Side-chain substitutions in a minibinder against an endolysin

Target endolysin sequence: MLSNKIKAALAGSSLLGASLFAVIESNEGLSLTAYKDSAGVPTICYGETKGVKMGQKATLSQCQAMLIQSAGEHAKALDGLPMHLTDVQLLGAIDLTYNIGVSGFKNSTVKRKLMQGDNKGAAQAVLAWRYITVKGKKYDCSVKANKVCYGLWKRRVWESQAIGNEFKSMQAAVAAMPK

Starting 71-residue minibinder: MTALEELRAAGYDPELTDSEREIFEAVAADPENPGARRALIFVLLSLHKQSTDPRVRAAMERLIEKYRRGL

This is the structural model for those sequences.
Amino acid sequence: MLSNKIKAALAGSSLLGASLFAVIESNEGLSLTAYKDSAGVPTICYGETKGVKMGQKATLSQCQAMLIQSAGEHAKALDGLPMHLTDVQLLGAIDLTYNIGVSGFKNSTVKRKLMQGDNKGAAQAVLAWRYITVKGKKYDCSVKANKVCYGLWKRRVWESQAIGNEFKSMQAAVAAMPK
Amino acid sequence: MTALEELRAAGYDPELTDSEREIFEAVAADPENPGARRALIFVLLSLHKQSTDPRVRAAMERLIEKYRRGL
Repeated sequence: MLSNKIKAALAGSSLLGASLFAVIESNEGLSLTAYKDSAGVPTICYGETKGVKMGQKATLSQCQAMLIQSAGEHAKALDGLPMHLTDVQLLGAIDLTYNIGVSGFKNSTVKRKLMQGDNKGAAQAVLAWRYITVKGKKYDCSVKANKVCYGLWKRRVWESQAIGNEFKSMQAAVAAMPK
Repeated sequence: MTALEELRAAGYDPELTDSEREIFEAVAADPENPGARRALIFVLLSLHKQSTDPRVRAAMERLIEKYRRGL
């Protein structure tokens, strides 16, 4: 299962593990001290909230152990996909899963297209995830003037490129990640 | 001075795998790239876990802090 591959990669020092870490850290950041997220939820390390209390501290080693566990839970969204998915495609799929949620990815056209071996169709389907609603108004984040969420669109483009196998290497994919 | 040179100066002796070397080299080539920095931090965390020499561990901790700054 792909979730087991992802957990194993993060437990070692492979290029896949380093690249997955770079993706997750770019989404979640790292904090060794508990803080409140935008919804007021106590959060630590790479976005862990389960059982976290304000005032809690963690070592880098403890955060790495939590990362492996939480990454494994997110990666369950990818289970059932072909094992021959490239490592670059895995980066894109994981990034999208962190952004739209496990349930969102499981039920997505993106996952369905990947299961069918339709990489181009999957890449195109990523771009549909470009809308947000703020105070009852729907914004198309692909419109640059919509500064409230244009960053989301840049992320979708990167994920689309990764899922479509458009990057020449893992390092090229990681280097091209938005902010 | 590259991150690998700093580790060697602190006494880190083991040979790097091809993957680890590629990651160190990517930061050496583009030190300000956030993705490359994050990949290097991961390798440093993994090597730190395996290392017992206090001087080497301290160098790894210093490098993790250096490359995490501004992310």

The site centres on a largely helical stretch of the target from A9 to S26, flanked by residues that include L30, L60, Q64, Q171, V174 and A175. The binder meets it mainly through helices 2 and 3. All binding outcomes here are computed from the interfaces of predicted structures, with nothing measured. Each mutant is made from the running best, initially the starting design, and compared with it.

The first mutant combines A36T and R38E in helix 3, and predicted affinity is far lower. No reliable complex is modelled. In the starting design, binder R38 forms a salt bridge with target E25, so reversing its charge probably creates repulsion, although A36T may contribute.

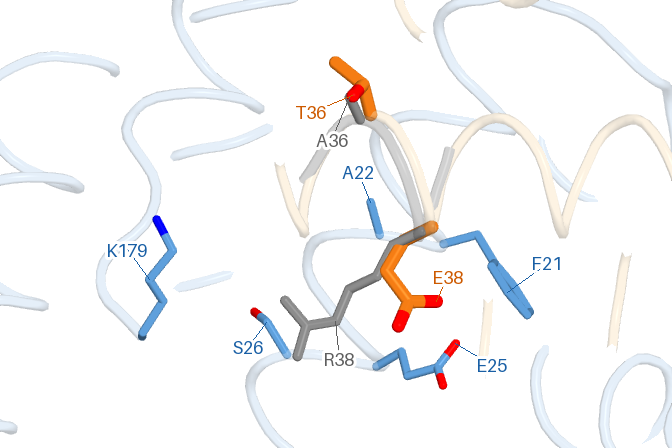
R38E and A36T near target E25, S26 and K179, with old side chains gray, new ones orange and target residues blue. These views use one predicted model apiece and draw its polar contacts as dashes; the text counts only contacts that most of the models share.

E22K in helix 2 with A39I in helix 3 gives a large predicted loss. The isoleucine adds target V174 to the existing contact with A18, but the lysine abandons target Q171, and binder S19 and E20 lose their packing against target S13 to L15. The extra packing apparently cannot make up for a loosened helix 2.

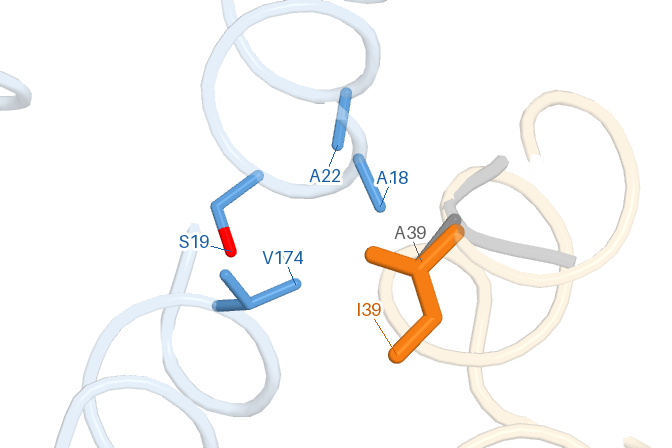
A39I beside target A18 and V174.

Pairing A39L with F42I sharply reduces predicted binding and leaves the binder's placement uncertain. Binder F42, in helix 3, spreads its ring over target L10, G12, S13, G17, A18 and F21. A branched aliphatic side chain probably covers that surface poorly, though the leucine may share responsibility.

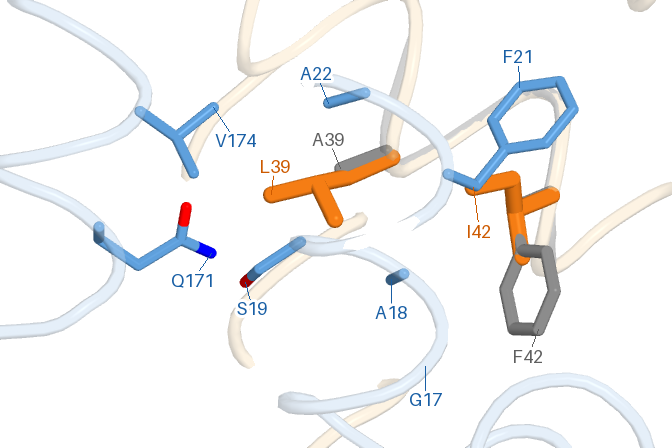
F42I and A39L, overlaid on the earlier pose, near target G17, A18, F21 and V174.

With E20Y and A26Q, both in helix 2, predicted binding is improved. Tyrosine still rests against target S13 but gives up the hydrogen bond, while binder S46 gains one to that serine and F42 slips away from target G12 and S13. Glutamine bonds to the backbone of target Q171, a residue that alanine only grazed, which may explain the gain. The mutant becomes the running best.

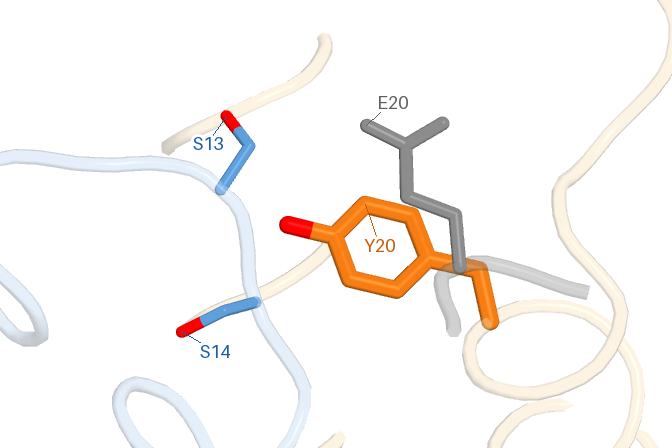
E20Y beside target S13 and S14.

G35N and F42L come next, and predicted affinity decreases steeply. No dependable complex emerges. Leucine keeps position 42 hydrophobic but lacks the flat ring that lies against target G17 and F21. Asparagine may also crowd target A22 and V174, which the glycine in helix 3 just brushes.

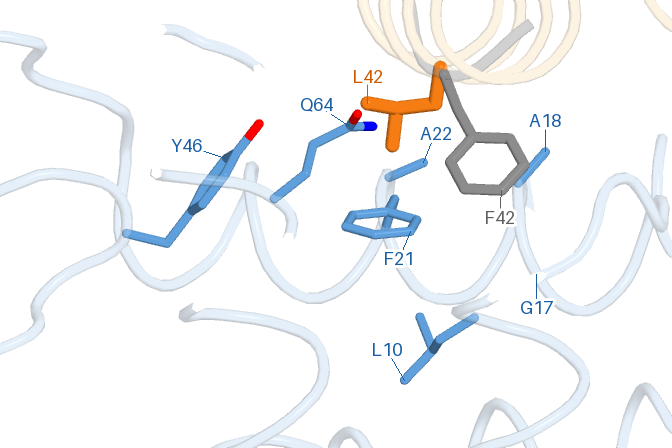
F42L among target L10, G17, A18 and F21.

The helix 3 substitutions A39Q and S46I produce a predicted gain. Where alanine made only glancing contact, glutamine lies against target A18 and V174 and hydrogen bonds to target S19 and Q171. Binder Q26 gains a further bond to Q171 as binder E22 loses one. Isoleucine forfeits the serine's bond to target S13, so Q39 seems the likelier source of the gain. Both substitutions are carried forward.

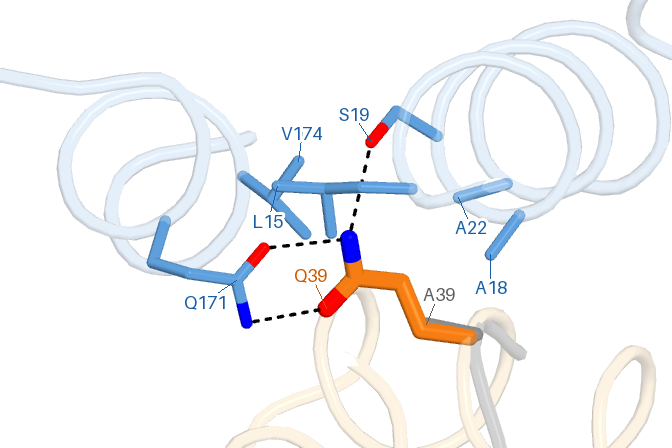
A39Q among target A18, S19, Q171 and V174.

For the triple mutant Q26M, G35D and R38M, predicted affinity is much lower, and the complex cannot be modelled with confidence. The methionines can reproduce neither the hydrogen bonds to target Q171 nor the salt bridge to target E25. Aspartate also brings a charge near the nonpolar target A22 and V174. Any of these could matter.

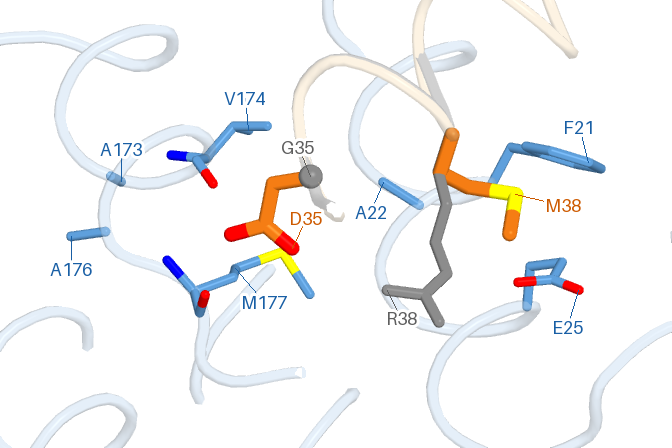
R38M and G35D, overlaid on the earlier pose, near target A22, E25 and V174.

N33D, in the loop before helix 3, and L45R, within that helix, together cause a large predicted loss. Aspartate cannot donate the asparagine's hydrogen bond to the backbone of target A175. Arginine bonds to target Y46 and keeps L60, but gives up the leucine's packing against F21 and Q64, while binder R68 leaves target L30. The new bond appears to be poor compensation.

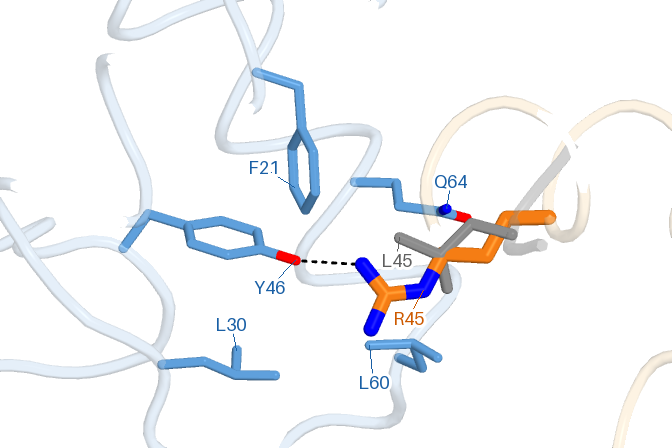
L45R near target F21, Y46, L60 and Q64.

When Q39F is combined with I64T, predicted binding is greatly reduced, with no trustworthy placement of the binder. Phenylalanine cannot make the glutamine's bonds to target S19 and Q171 and may be too bulky for the space. Binder I64, in helix 4, only skims target L60, but a polar replacement could disturb the binder's own packing.

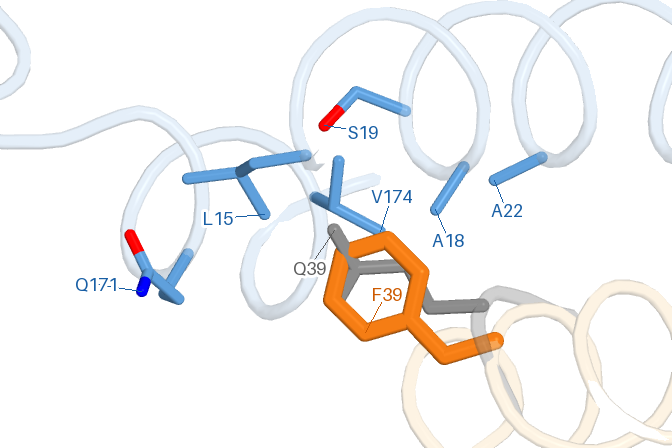
Q39F among target A18, S19, Q171 and V174.

Q26D with Q39M lowers predicted affinity. Methionine fits against target A18, S19, Q171 and V174 but forms no hydrogen bonds there. The shorter aspartate keeps a bond to Q171 yet no longer reaches its backbone. This suggests that filling the space does not replace the polar contacts.

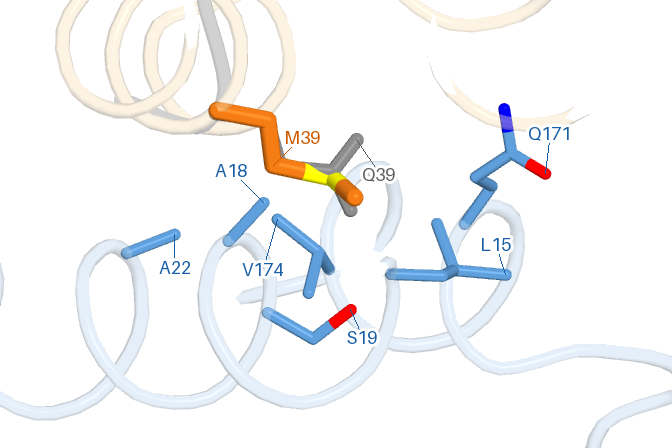
Q39M beside target A18, S19, Q171 and V174.

The mutant carrying E22D, Q26I and Q39R shows a large predicted loss. All three of the replaced side chains contact target Q171. No reliable structure shows what their successors do, but isoleucine has no side-chain hydrogen bonding, and arginine may be too long and too charged to sit by target A18 and V174.

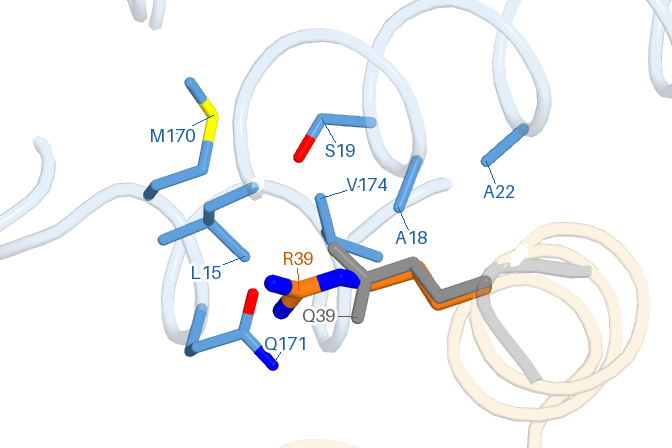
Q39R, overlaid on the earlier pose, near target A18, S19, Q171 and V174.

With P14G, Y20E and N33Q, predicted affinity increases. Returning to glutamate at position 20 restores the hydrogen bond to target S13, and glutamine at 33 preserves the bond to the backbone of target A175. Loop position 14 makes no lasting target contact as either residue. Binder S19 now meets target L15, and F42 and I46 settle against target G12, suggesting a closer fit, though no single substitution can be credited. This mutant is the new running best.

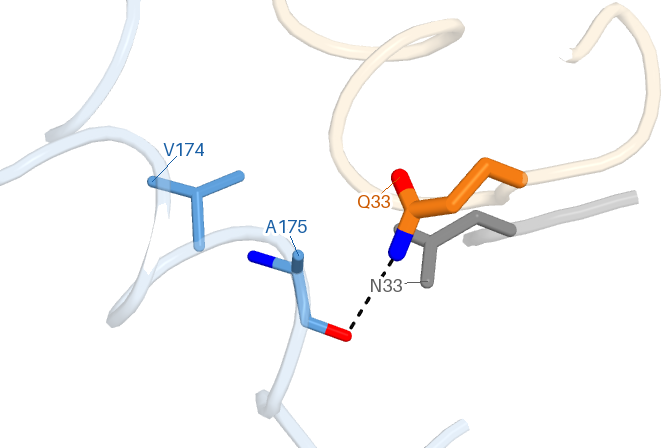
N33Q beside target V174 and A175.

Introducing Q26H and Q39I reduces predicted binding. Both side chains keep their packing, but the glutamines' hydrogen bonds to target S19 and Q171 disappear. Binder E22 picks up a bond to Q171, whereas Q33 loses its bond to target A175 and L45 leaves target F21. Again, packing alone seems insufficient here.

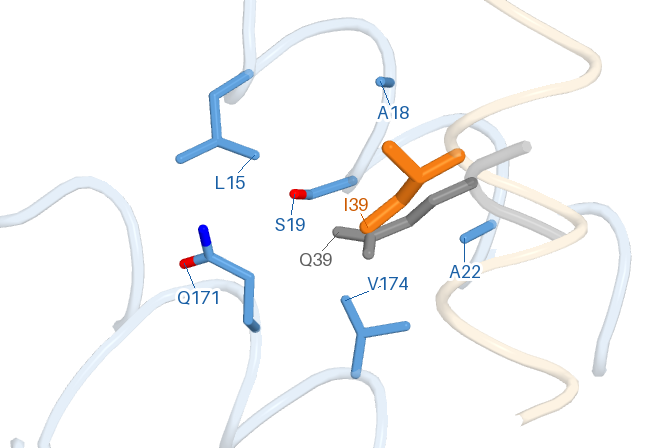
Q39I among target A18, S19, Q171 and V174.

F42Y together with R68F makes predicted affinity far lower, and the binding mode is unresolved. Tyrosine adds only a hydroxyl, but there may be no room or partner for it where the ring lies close against target G12 and G17. The substitution in helix 4, where R68 rests on target L30, could also be responsible.

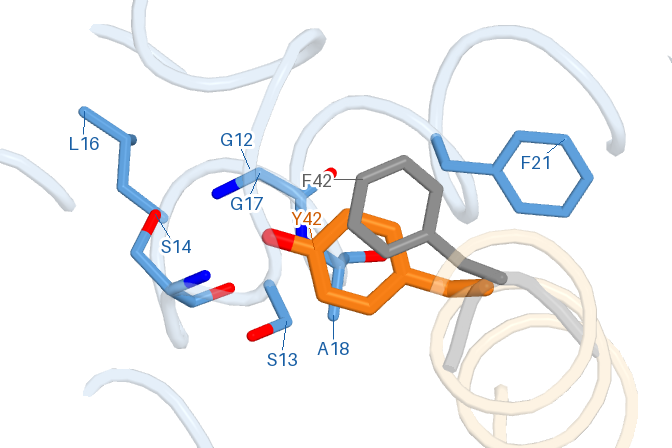
F42Y, overlaid on the earlier pose, near target G12, G17, A18 and F21.

F42V and I46D bring a large predicted loss. The binder adopts a different pose, with valine against target A18, S19 and V174, and aspartate bonded to target S13 and the backbone of S14. The former contacts with target L10, G12, G17 and F21 are gone from these positions, consistent with the phenylalanine helping to set the binder's orientation.

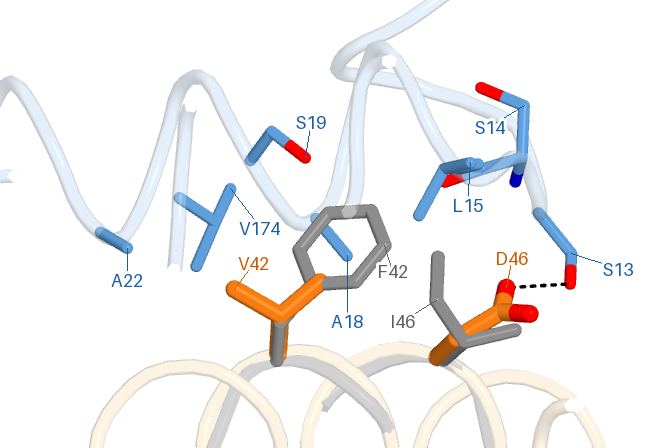
F42V and I46D near target S13, S14, A18 and V174, with the old binder overlaid on the new pose.

With I23Y and R38Q, predicted binding is strongly reduced, and no convincing complex is found. Glutamine is polar but uncharged, so it cannot keep the salt bridge to target E25. In helix 2, tyrosine may also be too large for the place where isoleucine meets target L15.

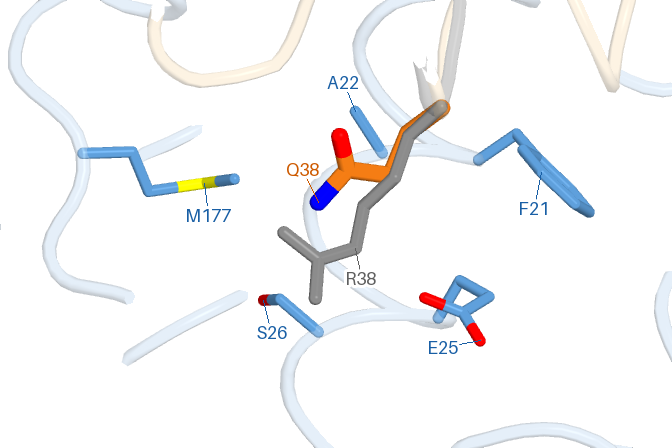
R38Q, overlaid on the earlier pose, near target A22, E25 and S26.

The best design overall carries P14G, A26Q, N33Q, A39Q and S46I, with position 20 back at its original glutamate. Its interface is modelled with confidence, and its predicted affinity is far higher than that of the starting design.

Final minibinder: MTALEELRAAGYDGELTDSEREIFEQVAADPEQPGARRQLIFVLLILHKQSTDPRVRAAMERLIEKYRRGL

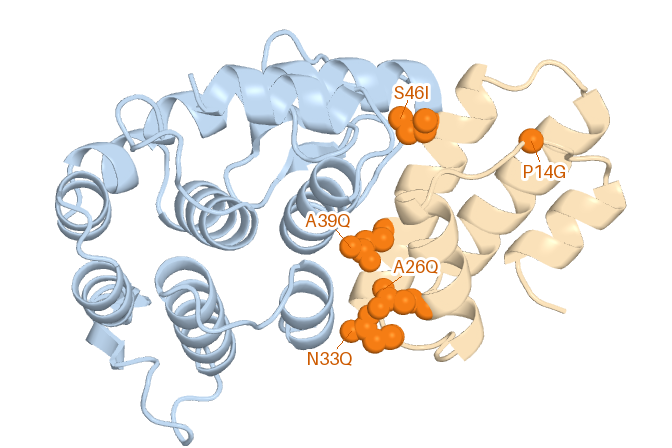
The whole final complex, with the target pale blue, the binder pale orange and side chains that differ from the start as orange spheres.

Against this target, the predictions favor a hydrophobic centre surrounded by well-matched polar contacts. Binder position 42 suits phenylalanine, lying over target L10, G12, G17, A18 and F21, with aliphatic support from binder I23, I41, L45 and I46. Around it, they favor arginine at 38 for target E25, glutamines at 26 and 39 for target Q171 and S19, an amide at 33 for the backbone of target A175, and probably glutamate at 20 for target S13. Because substitutions were always made together, these individual preferences remain inferences. The predictions argue against replacing F42, removing the positive charge at 38, enlarging G35, placing a charge at 45, or trading the glutamines' hydrogen bonds for hydrophobic bulk.